Researcher: The target is the aspartate carbamoyltransferase regulatory chain from Spirochaetales, possibly one domain of it.
Target sequence: MKEIYKVYRIENGTVIDHLPAGTALKVIEIIGKNSDDFIAIGMNLDSRKIGKKDLIKYENKFLARDETDKLALLAPGASINIVKDGMVVEKRKISIPAILKNIIACKNPNCICNLEKVETEFYLTNEEKKQYRCKYCEREYEISDDFLF
Starting nanobody: EVQLVESGGGLVEAGGSLRLSCVASGLTSDDSSMAWFRQVPGQEREFVSHIYLDGDDTYYADSVKGRFTISRDNAKNAMYLQMNELKPDDTAVYYCAAGDSDDDDDFEAFYYQFWGQGTQVTVSS

Folding the sequences together gives this model.
């Protein structure tokens, strides 16, 4: 099956691979999309590593730090592939950030972040549980996607 | 740093055989596969054969099935392509590639992050 691709081949940009099956649309919603973005999506593809996967290809887009931080919270274990001239030139495994600045909301209604519109800042306290401590009120949370701004 | 070094190319008459070698260094556990591609000037690289590094699973382009055999020597970090019954249409630069290919039906070049410099195979009529 030479030269036949299940998902559109991009020449330059970013491929997010090894997303758990069923997560691609949520990732696109959270990372966002501009009217000029060309996005190709593969859903429920076979994967030797994880059984079934989703895949996202962004033509001519490279993720900013806040976008990779959000991706790390949504889909730990996914990989980011940088593509140039139709070839992967860099592959990174997504890692949980040690510090999250203005990425997640604090769920304590009495926190200064909620009362005074101060940008949030959280510190990683347990990587396996995705647990973070708020800089200001010092409450700890196991982070899920409903925390994301 | 990952390095791939091909050898074994040359000139051979149609119907003949060649064996290509690729010595790899610097691969990690994230690099699950190796492959051979070939390229004729003015054309895109063409998939030839693929082997997974965690087993004996091998895959071939239809144009080379039954004539080419990919194999690997884990102790030497080497991959081989035995090419038999060569045809003039097999003339190309052959590249060793390594990466993280995850789909048995889709051997796109972009899955392979690392590439050798290529070795010329010329098949005369």
């Amino acid at each position: 099956m030479k030269e036949i691709y299940k998902v559109y081949r991009i020449e330059n940009g970013t491929v997010i691979d090894h997303l758990p099956a069923g997560t691609a649309l949520k990732v696109i919603e959270i990372i966002g999309k501009n009217s000029d973005d060309f996005i190709a999506i593969g859903m429920n593809l076979d994967s030797r590593k994880i059984g079934k996967k989703d895949l996202i290809k962004y033509e001519n887009k490279f993720l900013a730090r806040d976008e990779t931080d959000k991706l790390a919270l949504l889909a730990p274990g996914a990989s980011i592939n940088i593509v140039k001239d139709g070839m992967v030139v860099e592959k990174r495994k997504i890692s949980i950030p040690a510090i999250l600045k203005n990425i997640i909301a604090c769920k304590n209604p009495n926190c200064i972040c909620n009362l005074e519109k101060v940008e949030t800042e959280f510190y990683l306290t347990n990587e396996e549980k995705k647990q973070y401590r708020c800089k200001y009120c010092e409450r700890e949370y196991e982070i899920s996607d409903d925390f994301l701004f | 740093e990952v390095q791939l070094v091909e050898s074994g190319g040359g000139l051979v008459e149609a119907g003949g055989s060649l064996r290509l070698s690729c010595v790899a260094s610097g691969l990690t556990s994230d690099d699950s596969s190796m492959a051979w591609f070939r390229q004729v000037p003015g054309q895109e690289r063409e998939f030839v054969s693929h082997i997974y590094l965690d087993g004996d699973d091998t895959y071939y382009a239809d144009s080379v099935k039954g004539r080419f055999t990919i194999s690997r020597d884990n102790a030497k970090n080497a991959m081989y392509l035995q090419m038999n019954e060569l045809k003039p249409d097999d003339t190309a630069v052959y590249y060793c590639a390594a990466g993280d290919s995850d789909d048995d039906d889709d051997f796109e070049a972009f899955y392979y992050q690392f590439w050798g410099q290529g070795t010329q195979v010329t098949v005369s009529s």
Every structure and effect we discuss is computed, scored at the modelled interface, not measured at the bench.

Researcher: Start with CDR3. Does the nanobody bind the target better with D100F/D102K/E108Y?

Modeller: No, worse, by the prediction. The starting design has no trustworthy placement on the target, and neither does this mutant, so there are no contacts to compare. The swaps remove three acidic side chains and add one lysine, but the models can't show which change matters. The starting design stays.

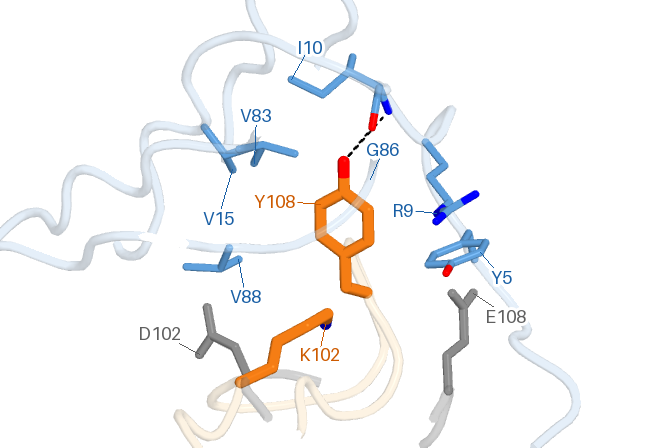
Close-up of D102K and E108Y, old side chains gray, new ones orange and target residues blue, including Y5, R9 and V88. The close-ups each come from a single predicted structure, whose polar contacts are dashed; the text counts only contacts that most of the models share.

Researcher: Does D57H/D100N/Y111F, one swap in CDR2 and two in CDR3, make it a weaker binder of the target?

Modeller: Yes, weaker, as modelled. Two aspartates lose their negative charge and a tyrosine loses its hydroxyl. Again neither version settles into a reliable pose, so the contacts don't explain the drop. The starting design is still the reference.

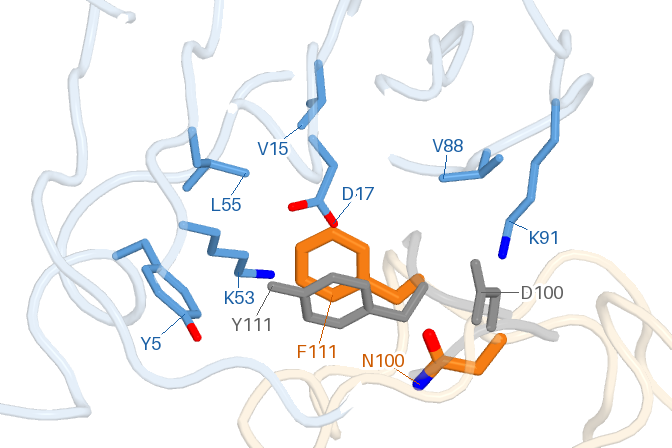
Close-up of D100N and Y111F, with target residues D17, K53, L55 and K91 among those drawn.

Researcher: Would the D57S/A109L/F110Q mutant bind better or worse than the best design so far?

Modeller: Better, the prediction says, and now there is an interface to read. In CDR2, S57 only grazes the target's R48. In CDR3, L109 lies against the target's R9 and M87, while Q110 rests on R9, I10 and V83 and hydrogen-bonds to I10's backbone and to K57. Leucine offers more greasy surface than alanine, and glutamine can hydrogen-bond where phenylalanine's side chain can't, which probably helps. The three swaps came together, so none earns the credit alone. All three carry forward.

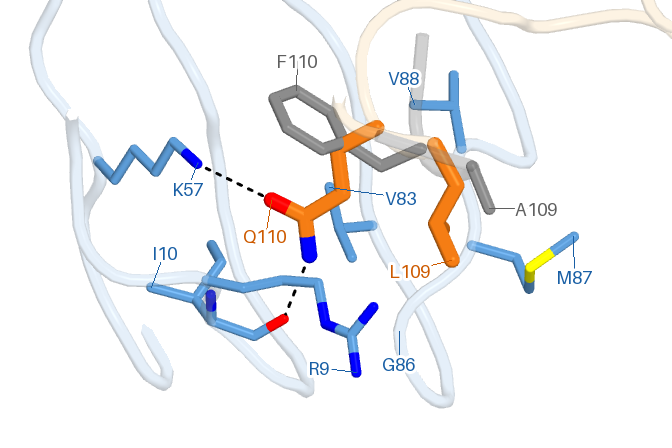
Close-up of A109L and F110Q, with target residues R9, I10, K57 and M87 among those drawn.

Researcher: I'm curious whether S101D/Y111L/Q113L, all in CDR3, leaves the target bound more firmly than the best design so far does.

Modeller: No, just as firmly, by the model's estimate. Y111 had touched the target's D17 and L55 lightly, and L111 loses that. L113 keeps Q113's contact with V88 and adds V89 and E90, while D101 brushes R48 and K49. The binder also shifts: D105 gains a salt bridge with K2, but D103 loses one with K6. Gains and losses may roughly cancel. The best design so far is unchanged.

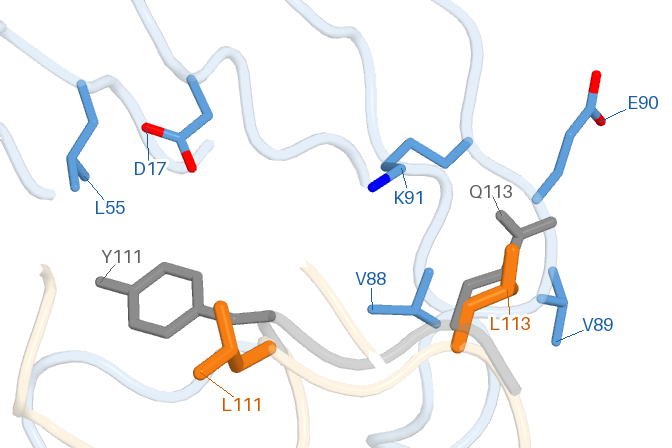
Close-up of Y111L and Q113L, with target residues D17, L55, V88 and V89 among those drawn.

Researcher: Now a single CDR2 swap. Should I expect Y52S to boost binding?

Modeller: No, expect a steep decline. In the best design so far, Y52 lies against the target's R48. With serine there, the model no longer finds a dependable pose. Serine is small and has no ring, so it likely can't cover R48 as tyrosine does. Since nothing else changed, the predicted loss belongs to this swap, and Y52 stays.

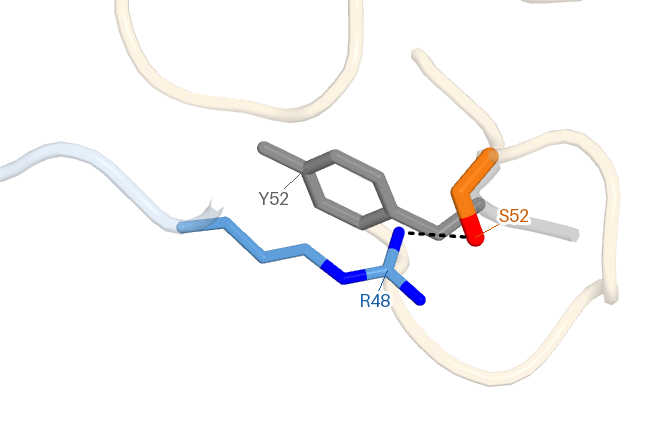
Close-up of Y52S beside the target's R48.

Researcher: What if the ring stays? Does the nanobody bind better with Y52F/D103L/D106N?

Modeller: No, far worse in the prediction. Phenylalanine keeps the ring but drops the hydroxyl. In CDR3, D103 had a salt bridge with the target's K6, though it also sat near the acidic D46, and D106's side chain hydrogen-bonded to K6's backbone. Leucine can't replace D103's charge, a likely part of the loss. The mutant's pose is unreliable, so the three effects can't be separated. None is kept.

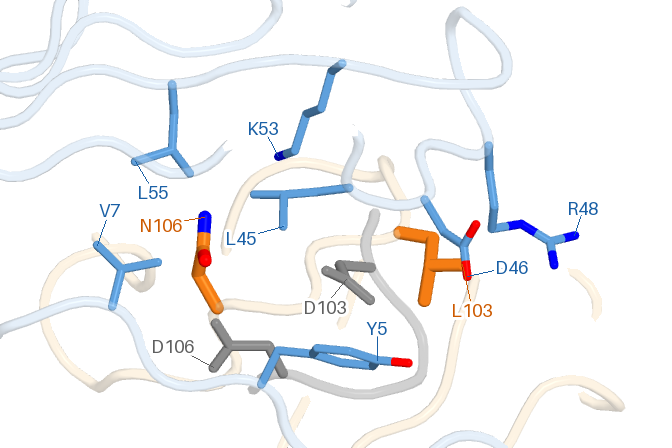
Close-up of D103L and D106N, with target residues Y5, D46, R48 and K53 among those drawn.

Researcher: Does D30R/D103S/L109F, spanning CDR1 and CDR3, make this a weaker binder?

Modeller: Yes, weaker, according to the model. D30 had a salt bridge with the target's K93 and a backbone hydrogen bond to K49. D103 paired with K6, and L109 covered R9 and M87. Arginine at 30 puts positive charge where the target is already positive, which probably hurts. No clear pose survives to show how much each swap costs, and the best design so far stands.

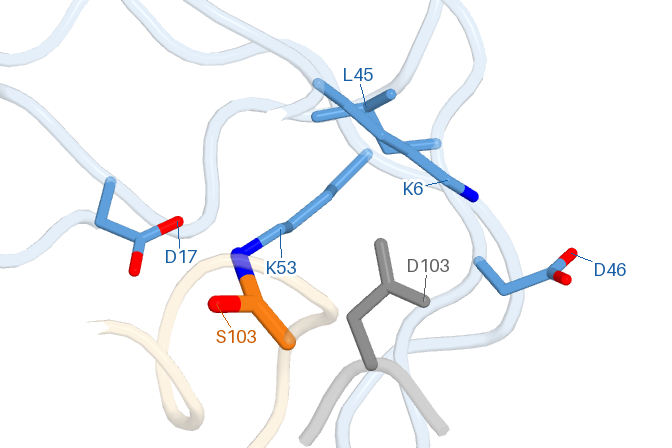
Close-up of D103S, with target residues K6, D17, D46 and K53 among those drawn.

Researcher: Would D30R/D100E/F107S bind better or worse than the best design so far?

Modeller: Much worse, as predicted. D30R again reverses the charge facing K93. D100 had salt bridges with the target's K49 and K91 and also touched H18. Glutamate keeps that charge on a longer side chain, so lost charge can't be the problem at 100. F107 had no steady contact to lose. D30R is the plainest suspect, but the grouping leaves it unproven. Nothing carries forward.

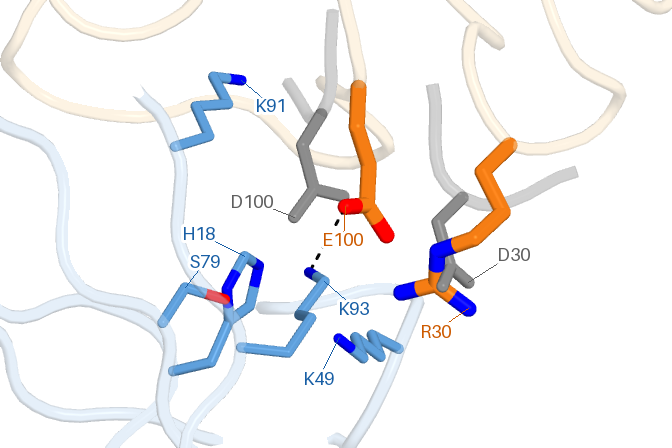
Close-up of D30R and D100E, with target residues H18, K49, K91 and K93 among those drawn.

Researcher: Does D54E/Q110E/Q113E, one swap in CDR2 and two in CDR3, leave the target bound more firmly?

Modeller: No, less firmly, on the computed result. D54 had a salt bridge with the target's R48, and glutamate could in principle keep it. Q110 had its hydrogen bonds to K57 and to I10's backbone, and Q113 lay on V88. A charged glutamate is a poor match for greasy V88, so Q113E may contribute. The mutant's placement is too uncertain to confirm that, and the earlier residues stay.

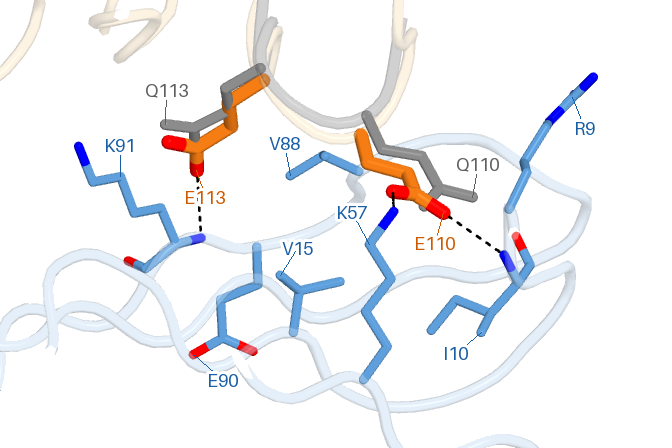
Close-up of Q110E and Q113E, with target residues R9, I10, K57 and V88 among those drawn.

Researcher: Should I expect S57Y/D103N/D104Q to boost binding?

Modeller: No, expect a large decline. S57 barely met R48, so there was little to lose there. The CDR3 aspartates were busier: D103 had a salt bridge with the target's K6, and D104 had one with R48. Asparagine and glutamine are polar but uncharged, so losing both charges likely weakens the hold. S57Y could also contribute. The best design so far keeps all three original residues.

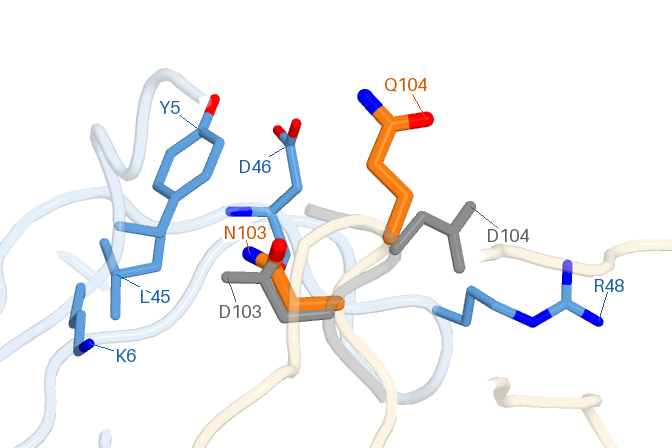
Close-up of D103N and D104Q, with target residues K6, D46 and R48 among those drawn.

Researcher: Take position 100 alone. Does the nanobody bind better with D100L?

Modeller: No, worse, in the model's view. D100 pairs with the target's K49 and K91 and rests against H18 and K91. Leucine has no charge to offer those lysines, the likely reason for the drop. The mutant has no firm pose, but this was the only swap, so the predicted loss is its own. D100 stays.

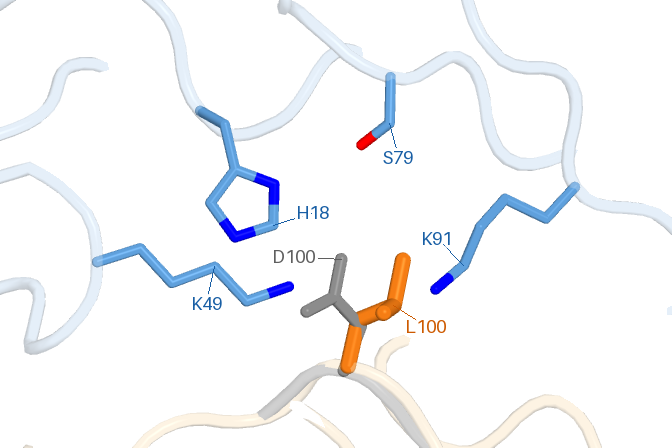
Close-up of D100L laid onto the earlier design's pose, with target residues H18, K49, S79 and K91.

Researcher: Does Q110V make it a weaker binder?

Modeller: No, predicted binding is unchanged. V110 gives up the hydrogen bonds to K57 and to I10's backbone and lies on the target's V88 instead. Elsewhere, D31 loses a salt bridge with K91 and D104 loses one with R48. Those losses would suggest a weaker hold, so the contacts don't explain the even result. With no gain, Q110 remains.

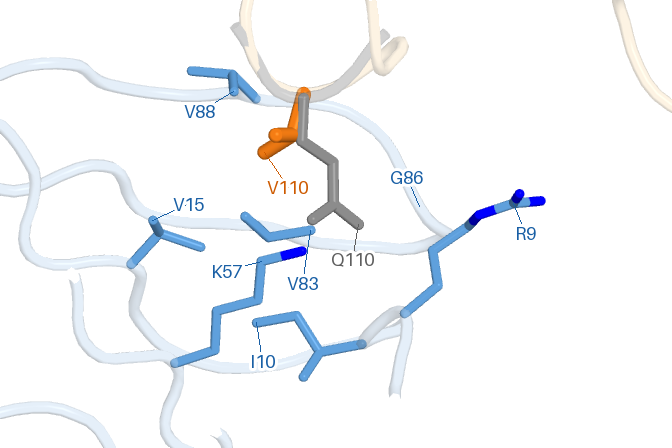
Close-up of Q110V, with target residues I10, K57, V83 and V88 among those drawn.

Researcher: And would Q110N bind better or worse?

Modeller: Neither; the model puts it about level. Asparagine is shorter but has the same amide group, which probably explains why it still hydrogen-bonds to K57 and to I10's backbone. N110's own backbone adds a hydrogen bond to the target's N81. Against that, D31 and D104 again lose their salt bridges with K91 and R48. Q110 is retained.

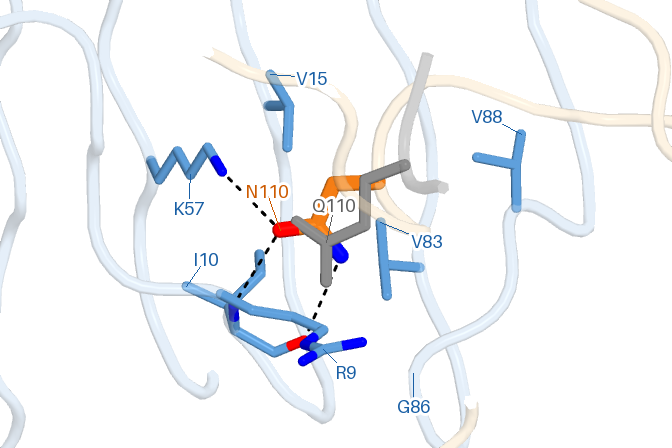
Close-up of Q110N, with target residues R9, I10, V15 and K57 among those drawn.

Researcher: Does Y52I/D105W/D106K leave the target bound more firmly?

Modeller: No, less firmly, by prediction. Y52 loses its ring. D105 had a salt bridge with the target's K6, though close to acidic D46, and D106 hydrogen-bonded to K6's backbone. A lysine at 106 would bring positive charge towards K6, a plausible source of repulsion. The pose is uncertain and the swaps are grouped, so their shares stay unknown. None is adopted.

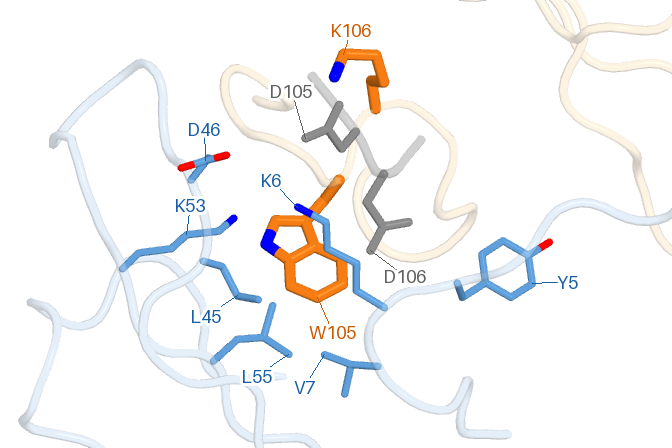
Close-up of D105W and D106K laid onto the earlier design's pose, with target residues Y5, K6, D46 and K53 among those drawn.

Researcher: Should I expect D105E/E108D/Q113L to boost binding?

Modeller: Yes, a boost is likely. E105 keeps the salt bridge with the target's K6 and no longer crowds D46. D108 still rests on Y5 but moves its salt bridge from K57 to R9. L113 covers V88, V89 and E90, where Q113 met only V88. More greasy contact at 113 probably helps, though Q113L made no clear difference in its earlier grouping. Some salt bridges are lost elsewhere, and credit can't be divided. All three swaps join the best design so far.

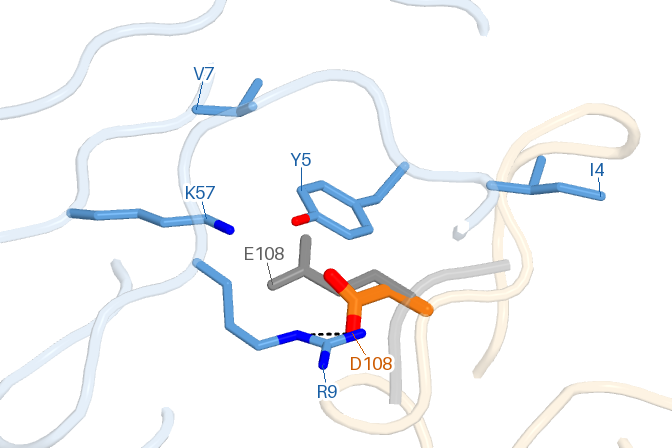
Close-up of E108D, with target residues I4, Y5, R9 and K57 among those drawn.

Researcher: Building on that, does the nanobody bind better with F107M/D108N/Y112H?

Modeller: No, far worse, the prediction suggests. F107 shared a backbone-to-backbone hydrogen bond with the target's I4, D108 had its salt bridge with R9, and Y112 only skimmed V88. Asparagine removes D108's charge, so losing the pairing with R9 is a likely factor. With no reliable pose, the other two swaps can't be ruled out. F107, D108 and Y112 stay.

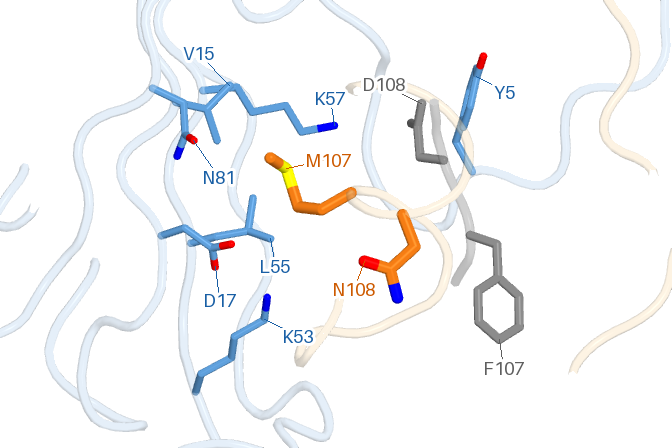
Close-up of F107M and D108N, with target residues Y5, D17, K53 and K57 among those drawn.

Researcher: Does D106T alone make this a weaker binder?

Modeller: No, a stronger one, as computed. D106 had rested on the target's Y5 and K6, while T106 only just reaches M1. The benefit therefore seems to come from the shifted pose: D104 now forms a salt bridge with K6, and Y59 in CDR2 settles on M1. Some contacts go, including D102's hydrogen bonds to H18 and S47. T106 carries forward.

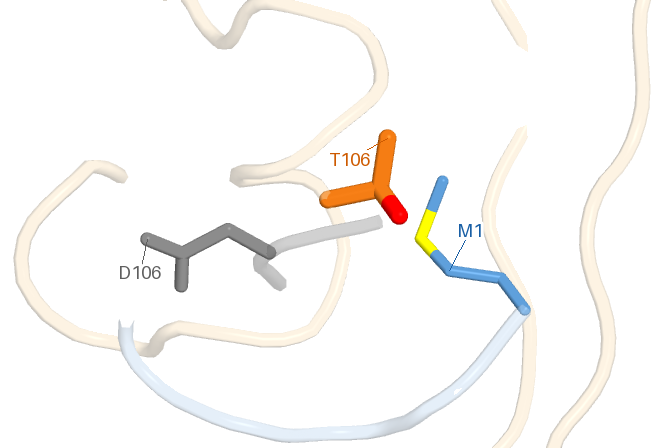
Close-up of D106T beside the target's M1.

Researcher: Where does that leave the design, and what does this target want from a binder?

Modeller: This last mutant is the best overall, predicted to be far better than the start, with a moderately confident interface.
Final sequence: EVQLVESGGGLVEAGGSLRLSCVASGLTSDDSSMAWFRQVPGQEREFVSHIYLDGDSTYYADSVKGRFTISRDNAKNAMYLQMNELKPDDTAVYYCAAGDSDDDETFDLQYYLFWGQGTQVTVSS

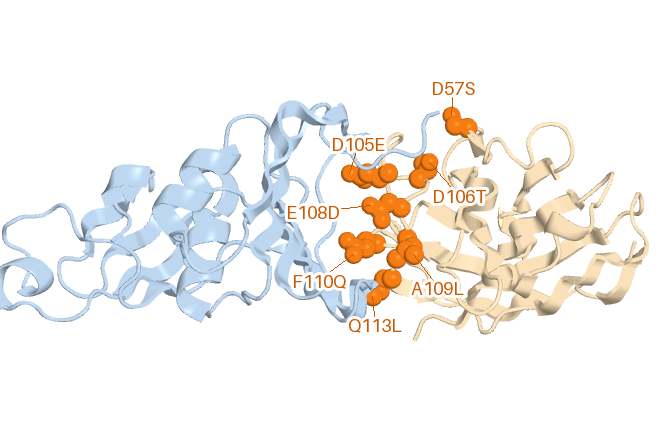
The whole final complex, target pale blue and binder pale orange, with side chains that differ from the start as orange spheres.

Modeller: The predictions favor an acidic CDR3 against the target's lysines and arginines. D100 pairs with K49 and K91, D102 with K53, D104 with K6, E105 with K53 and D108 with R9. The evidence is firmest at 100, where leucine alone weakens predicted binding. Placement matters too, because the target's D17 and D46 lie close to some of these acids.

In CDR2, keep a tyrosine at 52 to cover R48; serine alone is costly, and the phenylalanine and isoleucine mutants also fell, though in groups. D54 adds a salt bridge with R48. Greasy side chains suit the rest: F107 over M1, I4 and Y5, L109 on M87, and L113 along V88 and V89. Position 110 is tolerant, with glutamine, asparagine and valine predicted about equal.

Avoid shrinking Y52 or neutralizing D100. Be wary of arginine at 30, which sits by K49, and of neutralizing D103, D104 or D108; those warnings rest on grouped swaps. Threonine at 106 shows that not every acid in the loop is needed.